# Side-chain replacements in a minibinder against a flavin reductase

The target was a flavin reductase from an Anaerolineae bacterium, possibly a single domain of the full protein: MQEHEKTARIRQAIRTFQYGLCVLTCGADEQARAASVTWVTQVSMRPRRVAVAIRRESHIYAALRETGMFALNVVGEGDKGLASAFFRYVEPTGNAFRDYPFEVGQYSGAPLLLDAVAWLECRVVEEANEGGDHGLFIADVLAGDVRHPDVHSMNLAATGWSYGG

The starting design was a minibinder of 81 residues: NSAADVTDEEVKEMVLIARGQMSPEDFKLFMEKTTKEQLREYAAKFLKMLSANRGADLMELNELHEQFFANVIAEVKAANQ

Modelled complex:
């Protein structure tokens, strides 16, 4: 009934949503950037499109707007280390972020992390959610592959972590 | 949580997160200079911190992880000048 109780119940309800976890990468060379993201979904089959919501005040938001191109690097079940590494800015050195090596995506120019279980290369076609604290990027999927088909993707809820609400 | 109650899997999980949080040089030092018993002690402290902050979102959790592992590596460096 009280306003703060209503807010808490809404937050709890939103936190029942199920998410995976990806590391979003964009940019090349010393401008390459990587950040862990959870608000990712497919939003079209024809054409094949995904959407990702990115906090406007993050370093990756500005980089993504400059490139218009990115990769989604799917984090595997049990690899909390990969996810945690990119909760904050990590400077690239050569073809690696610290000790996380990558190859350069043929279509996006973005880092494709070798530790990821799958990856998608994407091109932004639309931004939305003006006035919200996250920008919504809708993107065409240009390429993708599964690196480790026998490894399940991470379930955010199973980690005990949450984001949003 | 005491060090005696920490499982091997809980230690491995803490170490994986440490690898993600520390520079390669700091992580190497951490693993070289920390005994098995010390790793269990750090894992126990890590789990206690997580338990005390149940419900934290990723932004809050990121700050907690950063503070925890910054303190760990500082202790290791001070002990092994």
């Amino acid at each position: 009934m009280q306003e703060h109780e209503k807010t808490a119940r809404i937050r709890q309800a939103i936190r029942t949503f199920q998410y995976g976890l990806c590391v979003l990468t964009c940019g090349a060379d010393e401008q390459a950037r990587a950040a862990s993201v959870t608000w990712v979904t497919q939003v079209s089959m024809r054409p094949r499109r995904v959407a990702v919501a990115i906090r406007r005040e993050s370093h990756i938001y500005a980089a993504l707007r400059e490139t218009g191109m990115f990769a989604l690097n799917v984090v595997g079940e049990g690899d909390k280390g990969l996810a945690s590494a990119f909760f904050r800015y990590v400077e690239p050195t050569g073809n690696a972020f610290r000790d996380y090596p990558f190859e350069v995506g043929q279509y996006s120019g973005a880092p494709l992390l070798l530790d990821a279980v799958a990856w998608l290369e994407c091109r932004v076609v639309e931004e939305a959610n003006e006035g919200g604290d996250h920008g919504l990027f809708i993107a065409d999927v240009l390429a993708g592959d599964v690196r480790h088909p026998d490894v399940h993707s991470m379930n955010l809820a199973a980690t005990g972590w949450s984001y949003g609400g | 949580n005491s060090a005696a109650d920490v499982t091997d899997e809980e230690v491995k999980e803490m170490v994986l997160i440490a690898r993600g949080q520390m520079s390669p040089e700091d992580f190497k030092l951490f693993m070289e200079k920390t005994t098995k018993e010390q790793l269990r002690e750090y894992a126990a402290k890590f789990l206690k911190m997580l338990s005390a902050n149940r419900g934290a979102d990723l932004m809050e959790l990121n700050e907690l992880h950063e503070q925890f592992f910054a303190n760990v590596i500082a202790e290791v460096k001070a002990a092994n000048q």

The site combined a helical stretch of the target, containing K80 and S84, with several loops and a strand residue, R55. The binder's first helix and the residues just after it faced the polar part, where binder E13 paired with target K80, R19 paired with target D99, and Q21 and P24 lay against target R98. The fourth helix set L58, M59, L61 and N62 against an aromatic patch formed by target F87, W161 and Y163.

All structures and effects described here were computed from models of the interface, and none was measured. Each mutant was compared with the parent sequence, meaning the best design at that point. Replacements always refer to binder positions.

## 1. Position 2

Replacing S with D at position 2 left predicted binding essentially unchanged. Neither residue made a steady contact from this N-terminal loop, so the added negative charge had no evident partner on the target. The parent sequence was retained.

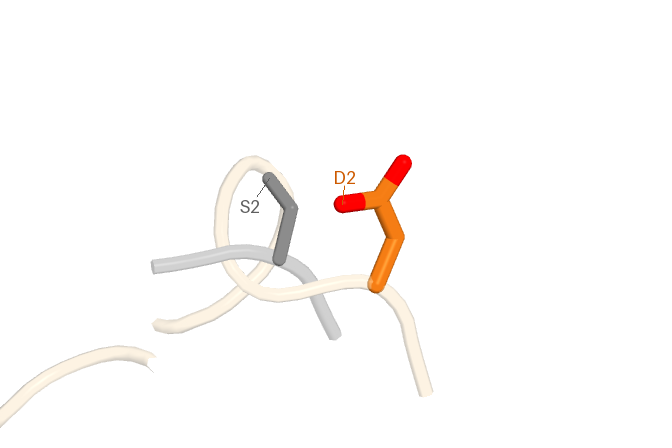
S to D at position 2 is shown with no target residue near enough to draw, in a scheme that colours old side chains gray, new ones orange and target residues blue. Dashes in these pictures mark polar contacts in a single prediction; only those that persist from model to model count as bonds in the text.

## 2. Position 13

The replacement of E with K at position 13 was predicted to impair binding. In the parent sequence, this first-helix glutamate lay against target K80 and formed a salt bridge with it. The mutant could not be placed reliably on the target, so its contacts were uncertain. Losing the acidic partner of K80 was a likely cause, and lysine would also have brought like charges together. The replacement was discarded.

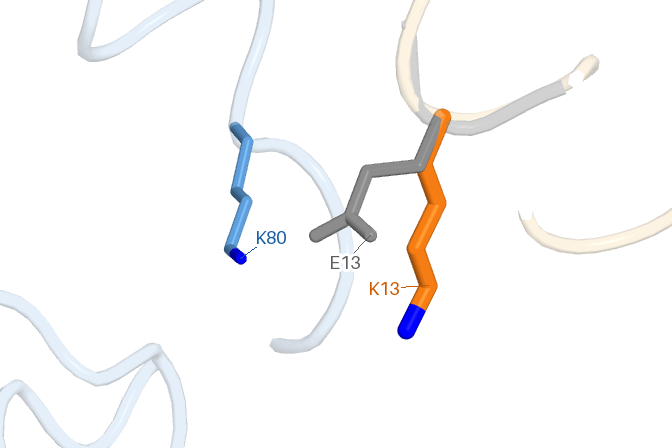
E to K at position 13 is shown beside target K80, with the mutant laid onto the pose of the parent sequence.

## 3. Position 62

A large predicted gain followed the replacement of N with G at position 62. The asparagine, in the fourth helix, had packed against target F87, whereas glycine only grazed F87 and R88. Binder L61 now reached F87, and binder R19 gained a hydrogen bond to the backbone of target D99. In exchange, binder Q21 and M22 gave up some of their hydrogen bonds to target S84, R88 and R98.

Glycine usually costs helix stability, but here the removal of a polar side chain may have let the helix settle against the aromatic patch, with leucine supplying a more suitable partner for F87. This mutant became the parent sequence.

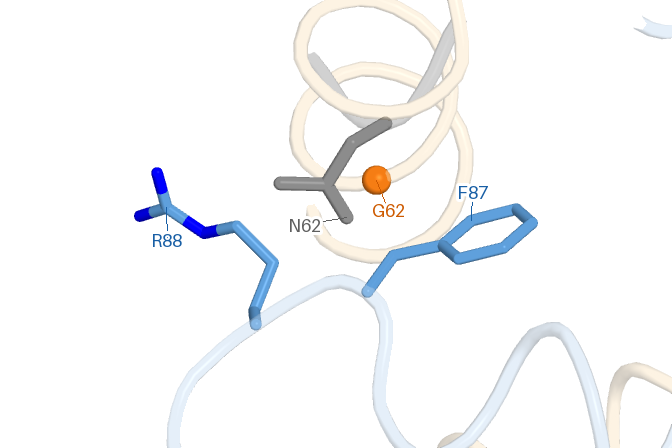
N to G at position 62 is shown with target F87 and R88.

## 4. Position 12

With K changed to A at position 12, predicted binding stayed about the same. Although this position adjoined E13 in the first helix, neither lysine nor alanine engaged the target consistently. Neighbouring residues in a helix point in different directions and can have quite different roles. The parent sequence kept its lysine.

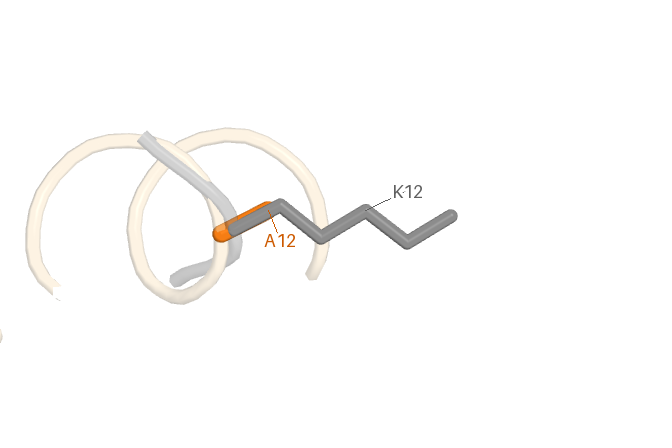
K to A at position 12 is shown with no target residue within drawing distance.

## 5. Positions 19, 22 and 58

Together, R to K at position 19, M to D at position 22 and L to W at position 58 produced a large predicted loss. R19 had held target D99 through a salt bridge and a hydrogen bond to its backbone, while lysine merely rested against it. At loop position 22, methionine had brushed target R98, and aspartate only brushed R98 and D99.

L58 had packed against target F87, W161 and Y163, with a backbone-to-backbone hydrogen bond to S162. Tryptophan kept F87 and Y163, still bonded to the S162 backbone, and reached target L21, S36, V37, T38 and L156. However, it lost W161, and binder D57 lost its packing against target Y163. The bulky ring may have unseated this region, or the weakened hold on D99 may have mattered more. The effects could not be separated, and none of the replacements was kept.

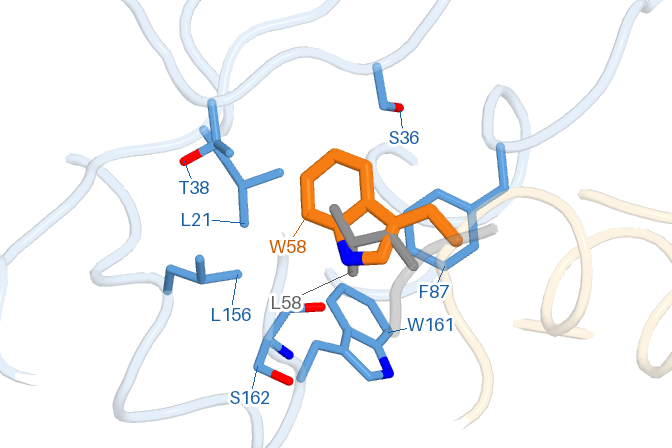
L to W at position 58 is shown among target L21, S36, T38, F87, L156, W161 and S162.

## 6. Position 57

Changing D to N at position 57 brought no appreciable predicted gain or loss. Both residues packed against target Y163 from the loop preceding the fourth helix, which suggested that this contact did not need a charge. Hydrogen bonds from binder Q21 and H65 to target S84 appeared without a matching benefit. The parent sequence stood.

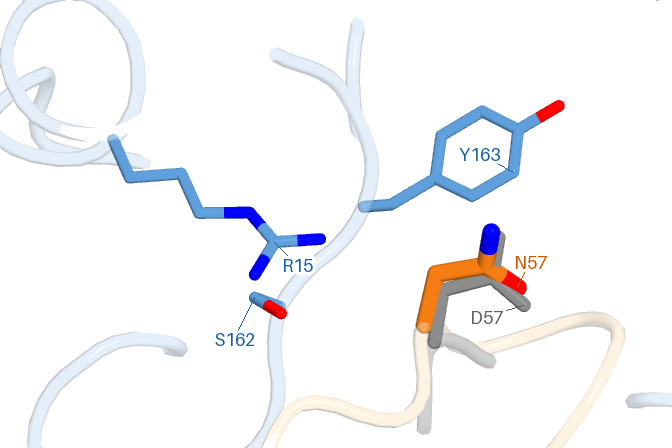
D to N at position 57 is shown with target R15, S162 and Y163.

## 7. Position 23

The mutant carrying S to E at position 23 was predicted to bind about as well as the parent sequence. Serine had made no steady contact from the loop after the first helix, whereas the longer, acidic glutamate formed a salt bridge with target R98. Exposed ion pairs often contribute little because water competes for both charges, which may have applied here. The mutant was not adopted.

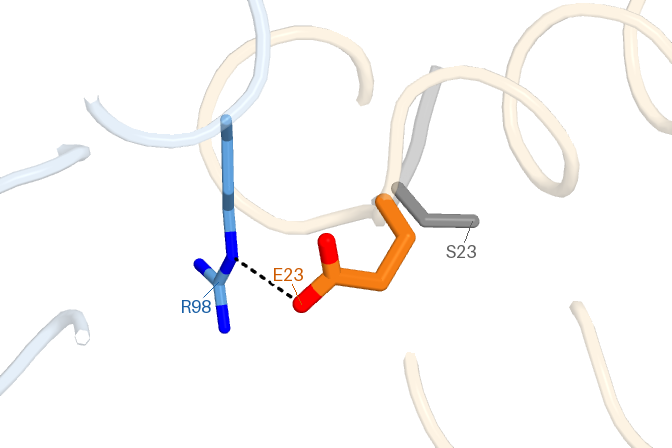
S to E at position 23 is shown beside target R98.

## 8. Positions 13, 56 and 61

The combination of E to Q at position 13, A to S at position 56 and L to F at position 61 was predicted to impair binding severely. Glutamine packed against target G78 and K80 and hydrogen-bonded to the G78 backbone, but could not maintain the salt bridge to K80. At loop position 56, a glancing contact with target S162 became a backbone hydrogen bond. F61 packed against target F87 and W161, as leucine had.

Elsewhere, binder H65 gained packing against target W161, R19 lost its hydrogen bond to the target D99 backbone, and P24 lost its packing against target R98 and D99. The missing charge pair was a plausible contributor, although this mutant could not isolate it. All three replacements were dropped.

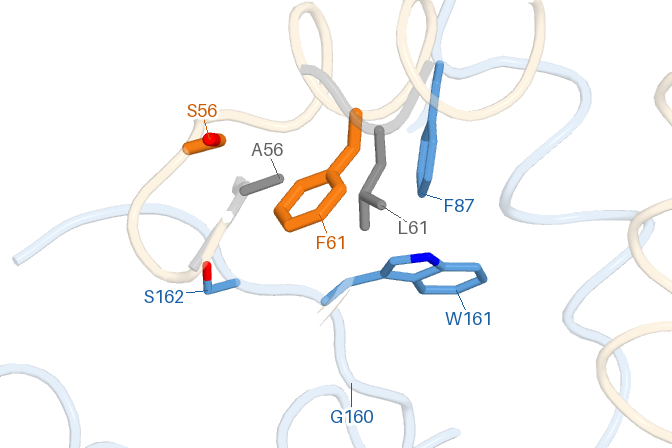
L to F at position 61 and A to S at position 56 are shown with target F87, G160, W161 and S162.

## 9. Position 20

Replacing G with E at position 20 caused a large predicted loss. The glycine, in the first helix, had formed a backbone hydrogen bond with target R98, and the mutant had no dependable modelled position on the target. So close an approach probably left little room for a side chain, and a carboxylate near target D99 may have added repulsion. Glycine was retained.

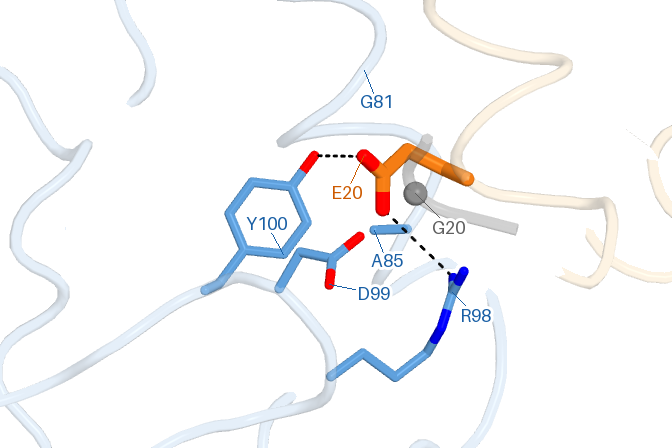
G to E at position 20 is shown with target G81, A85, R98, D99 and Y100.

## 10. Position 29

Predicted binding was indifferent to the replacement of L with F at position 29. Neither side chain made a lasting target contact from the second helix, so the larger aromatic surface added nothing to the interface. The parent sequence was unchanged.

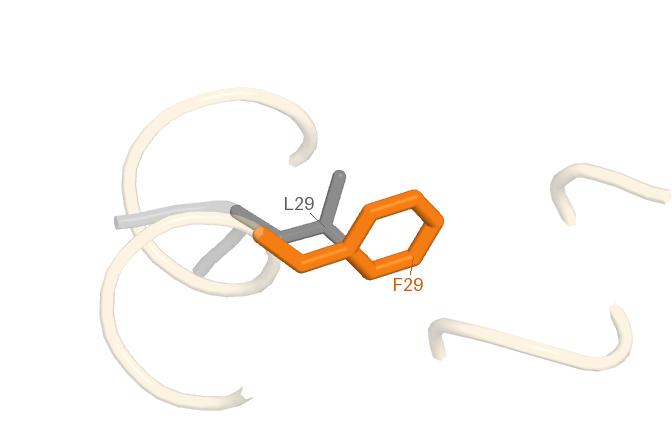
L to F at position 29 is shown with no target residue close enough to appear.

## 11. Positions 4, 23 and 70

A mutant combining A to G at position 4, S to E at position 23 and A to K at position 70 was predicted to improve binding. Position 4, in the N-terminal loop, and position 70, in the fourth helix, had no steady target contacts before or after. E23 packed against target R98 and formed a salt bridge with it, while binder Q21 and H65 gained hydrogen bonds to target S84.

The glutamate alone had made little difference in mutant 7, and the S84 bonds had appeared without benefit in mutant 6. The gain therefore could not be assigned to any one change. All three replacements entered the parent sequence.

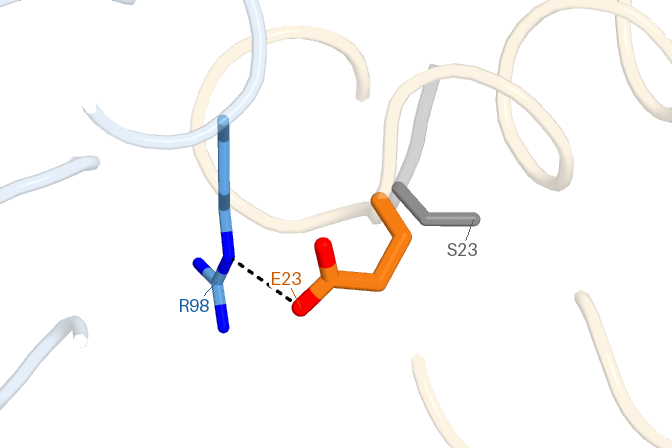
S to E at position 23 is shown next to target R98.

## 12. Position 19

The replacement of R with I at position 19 gave a large predicted loss. In the parent sequence, arginine formed salt bridges with target D99 and D115, hydrogen-bonded to the D99 backbone and packed against Y100. No trustworthy arrangement of the complex emerged for the mutant. Short, branched and uncharged, isoleucine could offer none of those polar interactions. Together with the lysine in mutant 5, this suggested a need for arginine's reach and its capacity for several hydrogen bonds. R19 was kept.

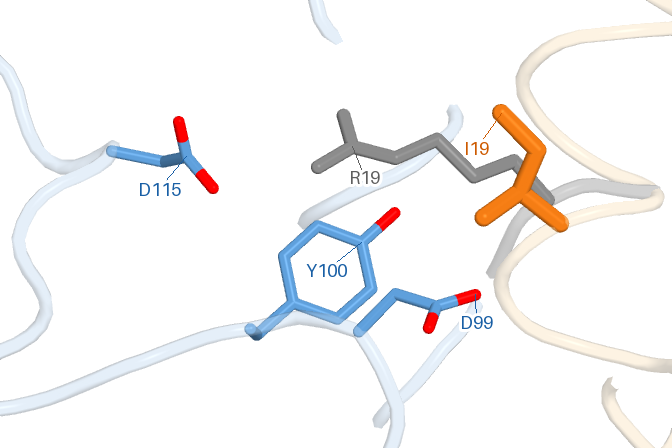
R to I at position 19 is shown with target D99, Y100 and D115.

## 13. Position 13

On its own, E to Q at position 13 was predicted to impair binding sharply. The salt bridge to target K80 gave way to faint contacts with G78 and K80. Binder R19 gained packing against target D99, but Q21 and H65 lost their hydrogen bonds to target S84, and E63 lost its packing against target R88.

Because glutamine closely matches glutamate in size, the result pointed to the negative charge, consistent with mutants 2 and 8. The contacts did not explain why the neutral residue fared worse than lysine, although those mutants had different parent sequences. The replacement was rejected.

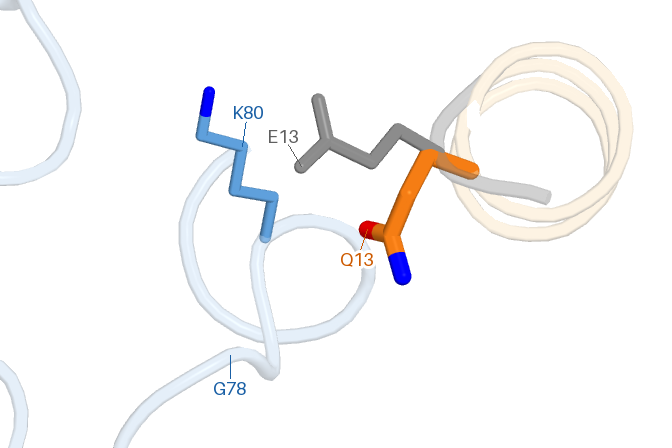
E to Q at position 13 is shown with target G78 and K80.

## 14. Position 63

Shortening E to D at position 63 had little effect on predicted binding. From the fourth helix, glutamate had both packed against target R88 and formed a salt bridge with it. Aspartate preserved the salt bridge without the packing, so either acid appeared adequate. The parent sequence kept E63.

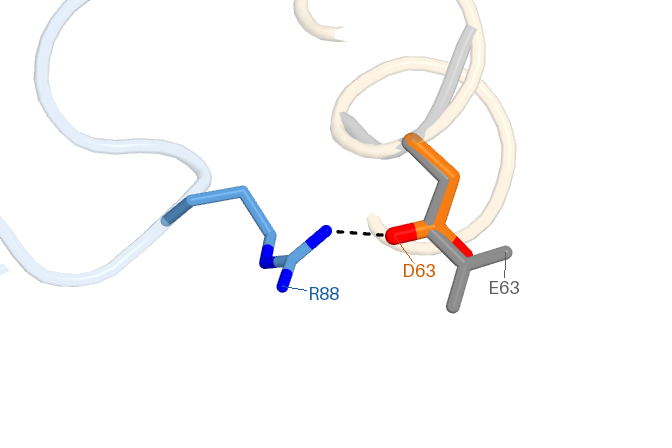
E to D at position 63 is shown beside target R88.

## 15. Position 39

A predicted gain accompanied the replacement of L with K at position 39. Neither residue made steady contact with the target from the third helix. Elsewhere, binder R19 gained packing against target D99, and E66 against target R88. An indirect effect on the binder's conformation was possible, but local contacts did not account for the result. This mutant became the parent sequence.

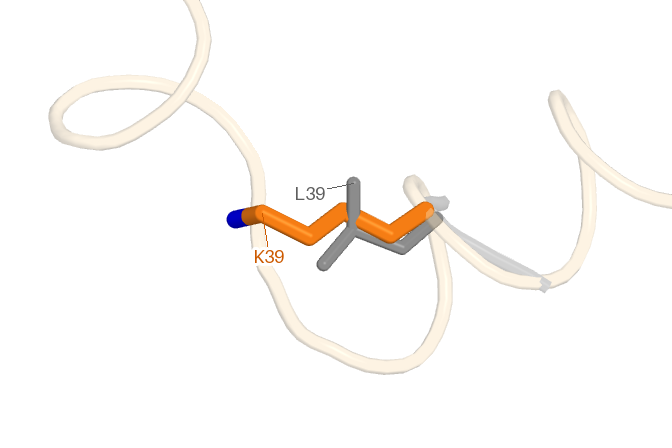
L to K at position 39 is shown with no target residue near enough to be included.

## What the predictions favored

Mutant 15 was the best design overall, with a confidently modelled interface and a large predicted gain over the start. It carried G4, E23, K39, G62 and K70: NSAGDVTDEEVKEMVLIARGQMEPEDFKLFMEKTTKEQKREYAAKFLKMLSANRGADLMELGELHEQFFKNVIAEVKAANQ

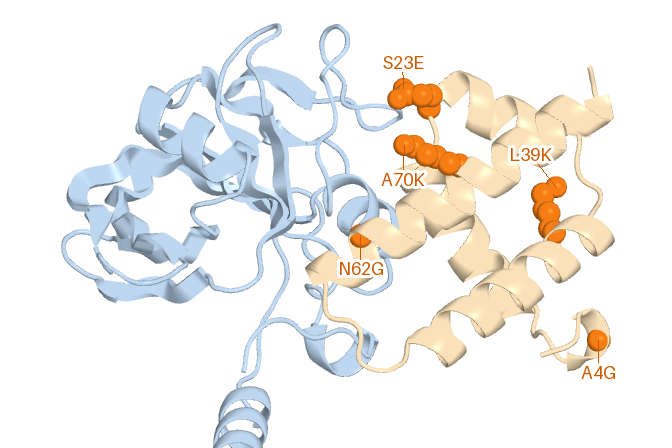
The whole final complex is shown with the target in pale blue, the binder in pale orange and the side chains that differ from the start as orange spheres.

On the binder's first helix, the predictions favored glutamate at position 13 opposite target K80, arginine at position 19 for target D99 and D115, and glycine at position 20 beside target R98. Binder Q21 and H65 hydrogen-bonded to target S84, while E23 and P24 lay against target R98, although E23 alone gave no clear benefit.

On the fourth helix, the favored design set nonpolar L58, M59 and L61 against target F87, W161 and Y163, with glycine at position 62 giving the one large predicted gain. Acidic residues at binder positions 63 and 66 paired with target R88, and position 63 accepted either acid.

The predictions argued against neutralizing or reversing the charge at position 13, placing isoleucine at position 19, or introducing glutamate at position 20. Larger aromatic residues at positions 58 and 61 warranted caution, but they appeared only alongside other replacements and their own effects remained unresolved.